# Interface edits in a minibinder against a Bacillaceae transposase-like protein

The target is a transposase-like protein from Bacillaceae, or possibly one domain of it.

Target sequence: MAKYGGKFKLMLVREYQEGKLGYNPLAEKYGMKSSAQLKRWVKVYEKFGAEGLVRKKHKETYSVPIQA

Starting binder sequence: SSDDTKQEVQNLIDDVPDMADYVLKLKSKKARDKAVNDAIDIIIDAILDLGGYKKKARDLAIKRAKAVKASPLSAKEKFELIKEILRNLRAAA

Predicted structure:
């Protein structure tokens, strides 16, 4: 329960980036106790992109680049 | 509560392996050295966001993380020390 998979982190970050919910309501939507984890994951994404959140276990490449 | 604080630090510890995996796979030493220091900055920011009732332990963890950042250690060594700093912080809760 304490550990979140990389796909889940990426999904939340991408939902945050849509701009519909701030940190707190988004964290609450998914049952997270606080928004601190989500805020950290957003910072990781902004600095390193998806690869900082999701390990490449299956040699998958993310085929869709960042859009403006 | 103490349990909530320990869980928040454990959540931070749980995020370190994904960052480390990304950083350590970067092709050049220059890229790895920059990226590990960026990761440490993210971790320091996360420690700063922890609650105030662990202020003494939090400040020590930040001081130690800043020293790791400034050190000439490899990215791998820096991540190992950061994990130890976070485990000590969790234990202080």
């Amino acid at each position: 329960m304490a550990k979140y998979g990389g796909k889940f982190k990426l999904m939340l970050v991408r939902e945050y980036q849509e701009g519909k919910l701030g940190y707190n309501p988004l964290a609450e939507k998914y049952g997270m106790k606080s928004s601190a984890q989500l805020k950290r994951w957003v910072k990781v994404y902004e600095k390193f992109g998806a690869e900082g959140l999701v390990r490449k276990k299956h040699k998958e490449t993310y085929s869709v680049p960042i859009q403006a | 509560s103490s349990d909530d604080t320990k869980q928040e630090v454990q959540n931070l510890i749980d995020d370190v392996p994904d960052m480390a995996d990304y950083v350590l796979k970067l092709k050049s030493k220059k890229a790895r050295d920059k990226a590990v220091n960026d990761a440490i900055d993210i971790i320091i920011d996360a420690i700063l966001d922890l609650g105030g009732y662990k202020k003494k332990a939090r400040d020590l963890a930040i001081k130690r993380a800043k020293a790791v950042k400034a050190s000439p250690l490899s990215a791998k060594e820096k991540f190992e020390l950061i994990k130890e700093i976070l485990r000590n912080l969790r234990a202080a809760a």

All structures and binding effects described here are computed rather than measured.

## 1. Mutant D38Y

D38Y reduces predicted binding relative to the starting binder, which remains the baseline. On binder helix 2, aspartate and tyrosine both rest against target K47 and F48, so the contacts alone do not explain the loss. A negative charge may suit the neighborhood of that lysine better than a bulky ring.

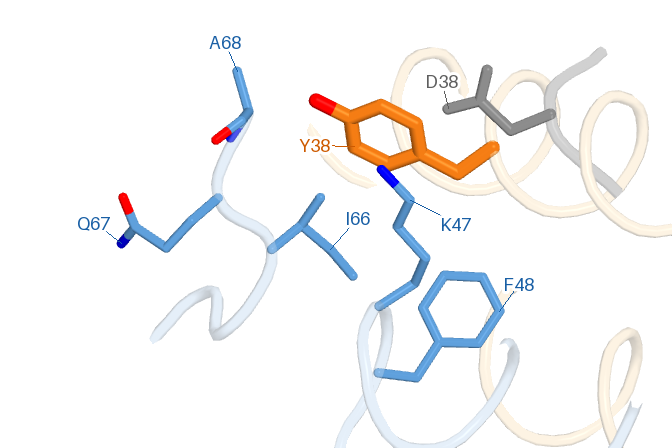
D38Y near target K47 and F48, with the old side chain gray, the new one orange and target residues blue. The close-ups each come from a single predicted structure, whose polar contacts are dashed; the text counts only contacts that most of the models share.

## 2. Mutant D4W/A39L

With D4W/A39L, predicted binding is reduced, and neither edit is kept. Position 4 on helix 1 has no stable target contact before or after. On helix 2, leucine meets target F48 as alanine does, but binder M19 loses target V44, binder D38 loses target F48, and binder D21 loses its salt bridge to target R55. The larger leucine may wedge the surfaces apart, although this pair does not isolate it.

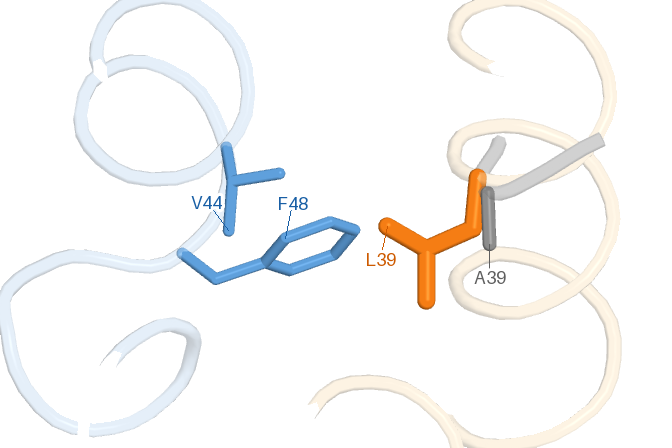
A39L beside target V44 and F48.

## 3. Mutant D18I

D18I improves predicted binding and enters the baseline. The helix 1 aspartate forms salt bridges with target K9 and R55, whereas isoleucine lies along target G52, L53, V54 and R55. Binder M19 also gains contact with target F48. Nonpolar packing along this stretch apparently outweighs both the lost salt bridges and a new like-charge approach between binder K34 and target K47.

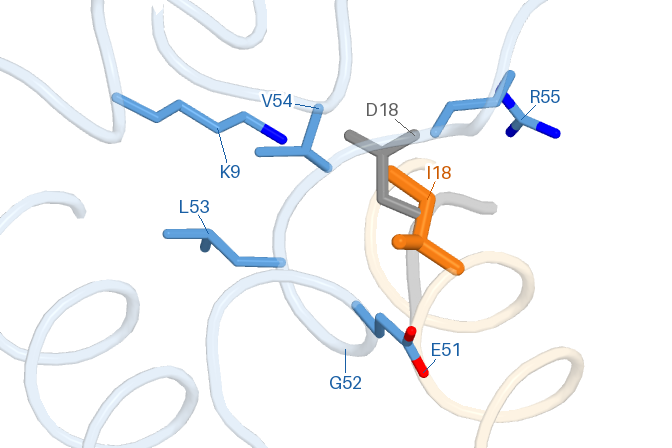
D18I with target K9 and the stretch from E51 to R55.

## 4. Mutant A46S

Predicted binding is improved by A46S, which is carried forward. Both alanine and serine on helix 2 only graze target R40, so the local contact offers little explanation. The gains appear on helix 1, where binder Q7, N11 and D14 now meet target K3, Y4 and A2, respectively, perhaps through a small shift in how the binder sits.

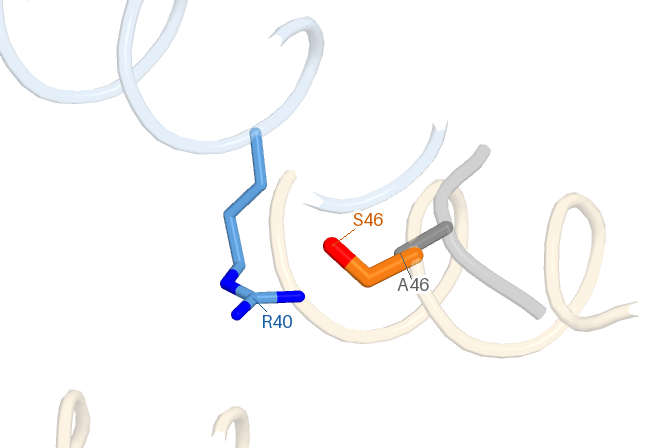
A46S beside target R40.

## 5. Mutant E8Y/I18S

E8Y/I18S leaves predicted binding essentially unchanged, and the baseline stands. On helix 1, E8 only brushes target K33 and S34, while tyrosine lies against target A36 and Q37. Serine at 18 hydrogen-bonds to the backbone of target G52 and L53. Binder M19 adds a backbone hydrogen bond to target G52, and binder D21 pairs with target R55. The edits may each be neutral, or one may offset the other.

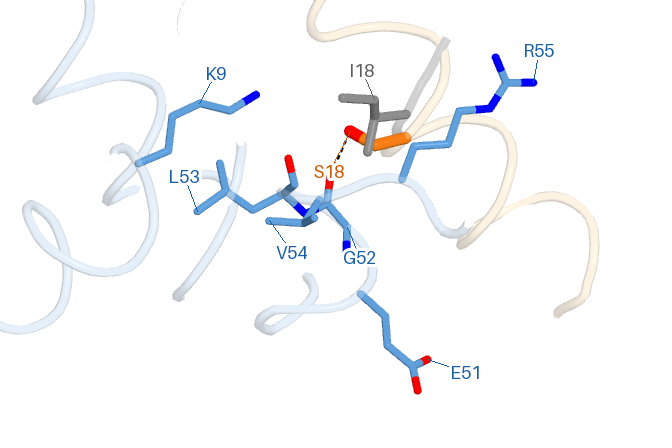
I18S with target G52, L53, V54 and R55.

## 6. Mutant I18N

I18N reduces predicted binding, so isoleucine stays. Asparagine hydrogen-bonds to the backbone of target L53 and still lies along the same stretch, but binder Q7, N11 and D49 lose their contacts with target K3, Y4 and A36. A hydrogen bond here seems to offer no advantage over nonpolar packing. The earlier serine may be tolerated because it is smaller, or because E8Y accompanies it.

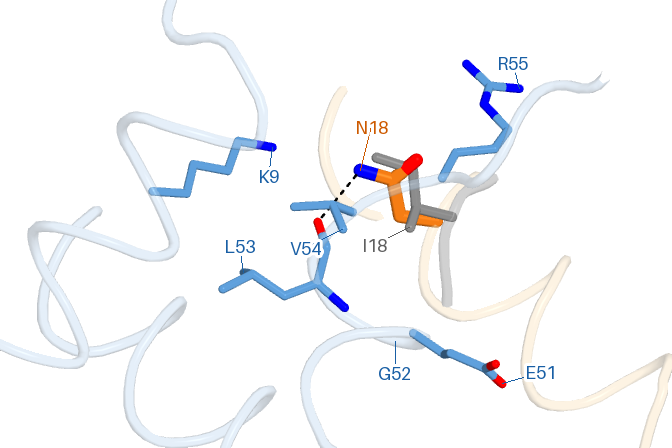
I18N alongside target L53, V54 and R55.

## 7. Mutant Y22W/D45Y

For Y22W/D45Y, predicted binding is reduced, and the pair is dropped. Tryptophan on helix 1 keeps the tyrosine's partners, target F48, E51 and G52. On helix 2, D45Y trades a salt bridge with target K43 for simple packing. Binder helix 1 also loses contacts with target K3, Y4 and K33. The missing charge pair is a plausible cause, but so is the larger ring at 22.

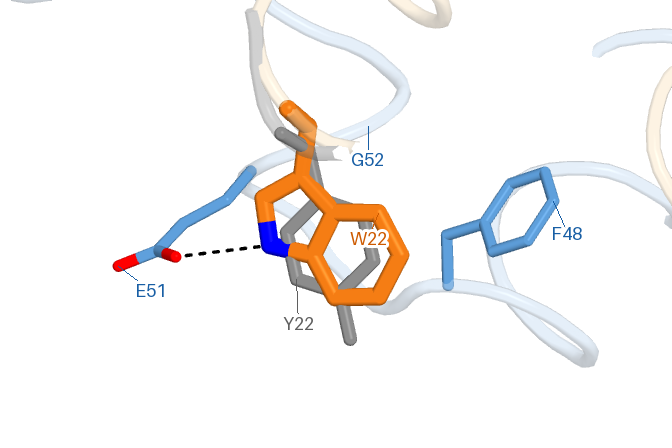
Y22W against target F48, E51 and G52.

## 8. Mutant Q7L/K27H

Predicted binding is about unchanged with Q7L/K27H, and neither edit is retained. Leucine on helix 1 gives up the glutamine's contact with target K3, and binder D14 parts from target A2. Loop position 27 has no lasting target contact with either side chain. These contacts near the start of the target chain thus appear dispensable.

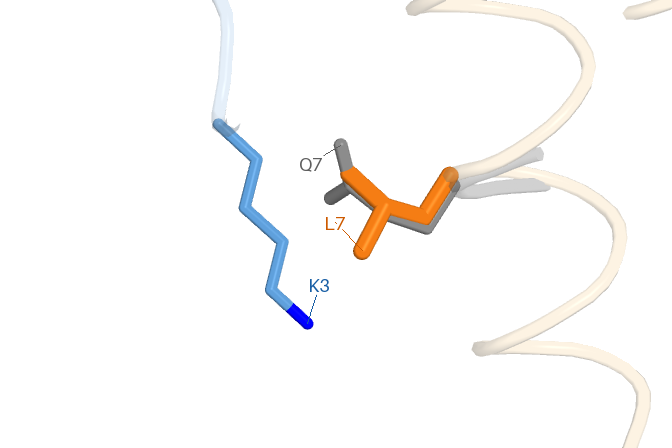
Q7L near target K3.

## 9. Mutant L50I/K83L

L50I/K83L improves predicted binding and becomes the baseline. At loop position 50, leucine has no steady partner and isoleucine just reaches target A36. Position 83 on helix 4 makes no stable contact in either form. Binder S46, however, now packs against and hydrogen-bonds to target R40, while contacts with target K3 and Y4 lapse. The benefit may be indirect, through better seating of helix 2, and cannot be assigned to either edit alone.

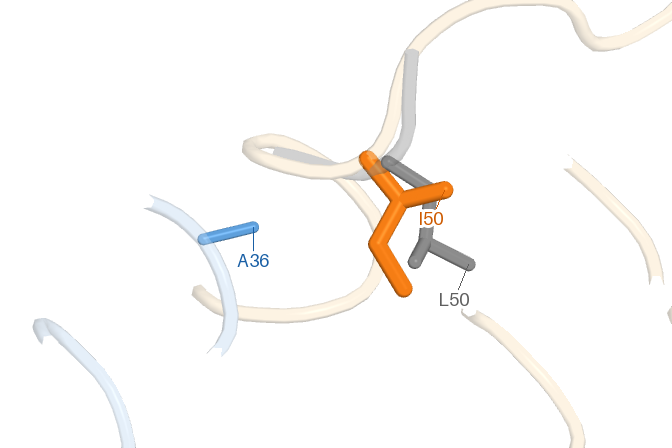
L50I near target A36.

## 10. Mutant Q7Y

Q7Y leaves predicted binding effectively unchanged and is not kept. Glutamine has no stable partner in this baseline, and tyrosine only skims target Y4. The ring probably buries too little surface to matter.

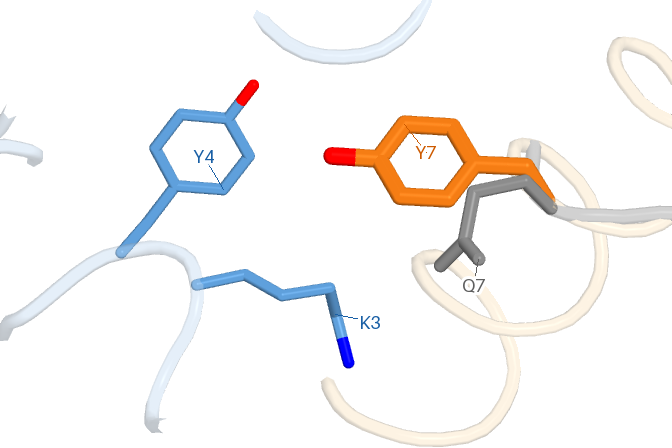
Q7Y with target K3 and Y4.

## 11. Mutant N11H

With N11H, predicted binding is about unchanged, so asparagine remains. Histidine on helix 1 preserves the packing against target Q37 but loses the hydrogen bond to it. That bond may be worth little, as is common where water competes for polar groups.

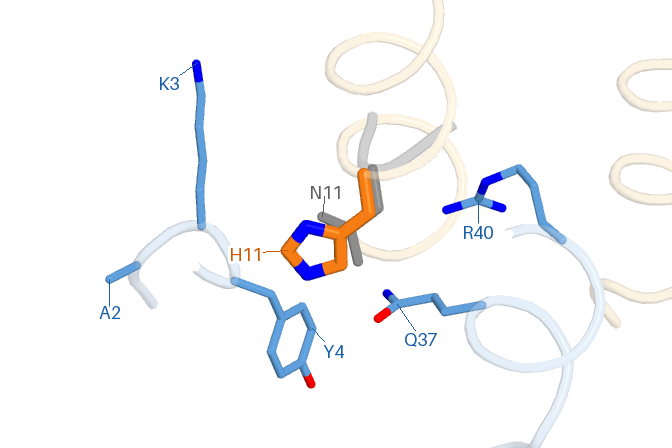
N11H near target Y4, Q37 and R40.

## 12. Mutant A39L

On its own, A39L reduces predicted binding and is discarded. Either side chain touches target F48, but with leucine that ring gains binder A35 as a neighbor and loses binder M19. Both mutants containing A39L disturb a contact of this methionine, suggesting that the small alanine leaves it room to reach the target.

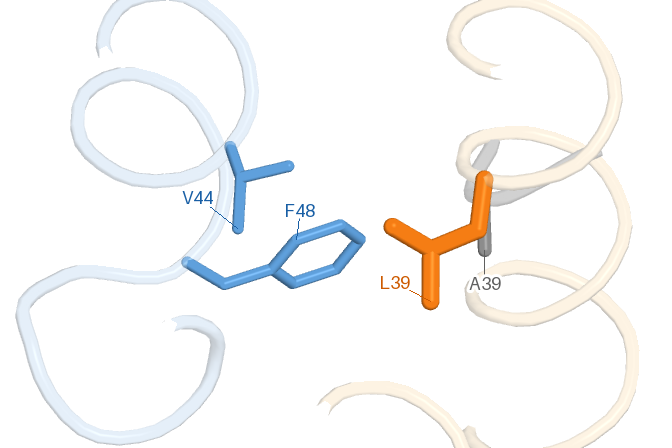
A39L facing target V44 and F48.

## 13. Mutant D38E

Predicted binding is essentially unchanged by D38E, and aspartate stays. Glutamate keeps the contact with target K47 but not F48, and binder K34 no longer sits close to the target lysine. Set beside D38Y, this suggests that an acidic group matters more here than its exact reach.

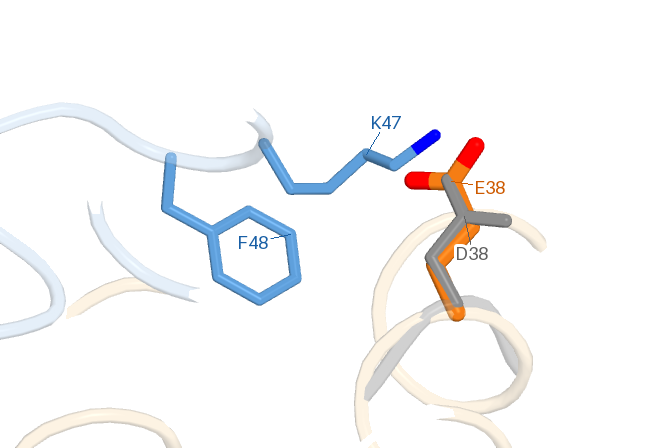
D38E beside target K47 and F48.

## 14. Mutant D4Y/I42Y

D4Y/I42Y greatly reduces predicted binding, and the baseline holds. Before the edits, binder D4 forms a salt bridge with target K33, and I42 on helix 2 nestles against target K43 and V44. The mutant cannot be placed reliably on the target, so its contacts are unknown. Tyrosine may be too large for the space at 42, though the lost charge at 4 could contribute.

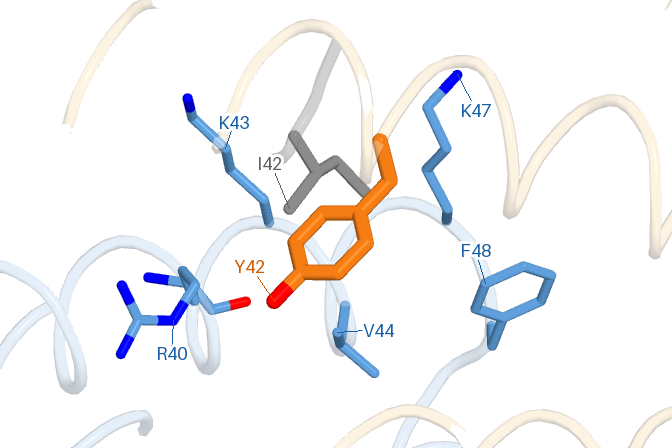
I42Y among target R40, K43, V44, K47 and F48.

## 15. Mutant D49H

D49H leaves predicted binding about unchanged and is not adopted. The helix 2 aspartate touches target A36, and histidine extends that contact to target K39. The added packing may be too peripheral to help, or may be offset by losing a negative charge near a basic surface.

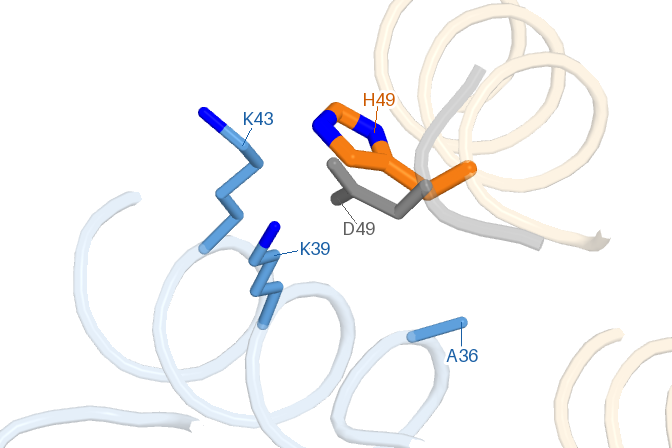
D49H with target A36, K39 and K43.

## 16. Mutant N11Q

For N11Q, predicted binding is effectively unchanged, and the baseline is retained. Glutamine reproduces both the packing and the hydrogen bond with target Q37, so the site appears to accept an amide of either length.

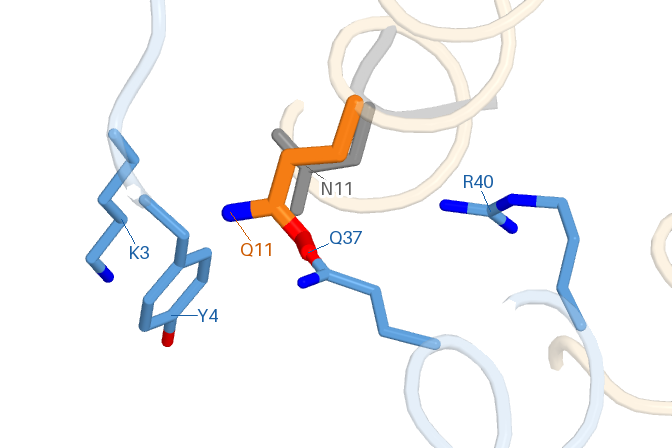
N11Q near target K3, Y4, Q37 and R40.

## 17. Mutant E8Q

E8Q leaves predicted binding essentially unchanged and is not carried forward. Glutamate and glutamine both hydrogen-bond to target S34. A neutral serine needs no charged partner, which probably explains the tolerance.

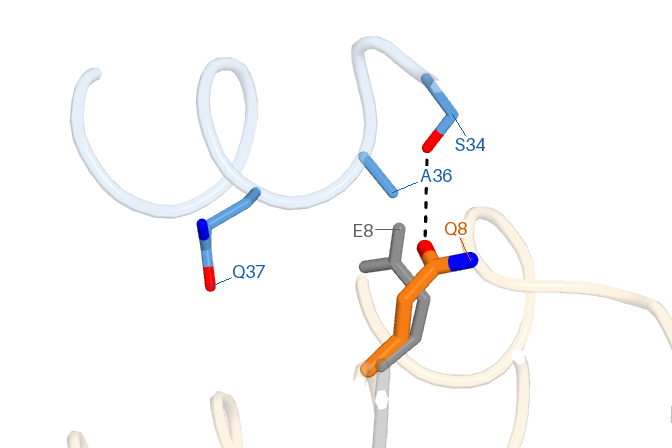
E8Q beside target S34, A36 and Q37.

## The resulting design

The best design overall is D18I/A46S/L50I/K83L. Its predicted binding is greatly improved over the starting binder, and its interface is modelled with confidence.

Final binder sequence: SSDDTKQEVQNLIDDVPIMADYVLKLKSKKARDKAVNDAIDIIIDSILDIGGYKKKARDLAIKRAKAVKASPLSAKEKFELILEILRNLRAAA

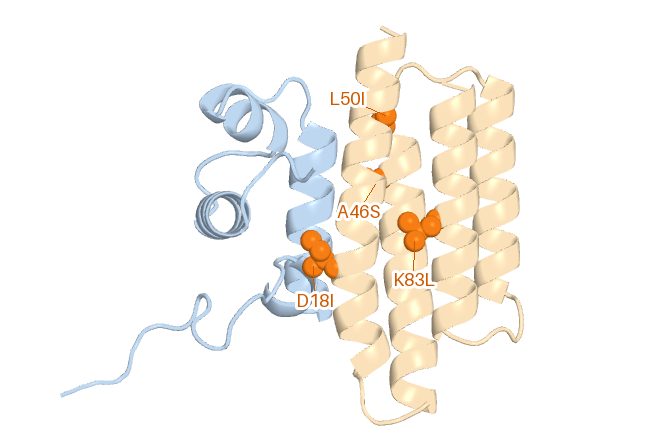
The final complex, with the target pale blue, the binder pale orange and side chains that differ from the start as orange spheres.

## What this target wants from a binder

The predictions favor a closely fitted nonpolar patch on binder helices 1 and 2. Isoleucine at 18 lies along target L53, V54 and R55, while binder M19, Y22, A39 and I42 cover the surface around target V44 and F48. Position 39 appears to need a small side chain.

Around this patch, the favored design meets the target's basic residues with acidic or polar ones. Binder D15 pairs with target K9 and R40, binder D45 with target K43, and binder D4 with target K33, although none is tested alone. Serine at 46 hydrogen-bonds to target R40 once L50I/K83L is present, and either acidic residue serves at 38. Binder positions 7, 8, 11 and 49 tolerate the edits tried without a predicted gain.

The predictions argue against aspartate or asparagine at binder position 18, tyrosine at 38 and leucine at 39. Larger aromatic side chains at 4, 22, 42 and 45 also call for caution, although that evidence comes only from paired edits.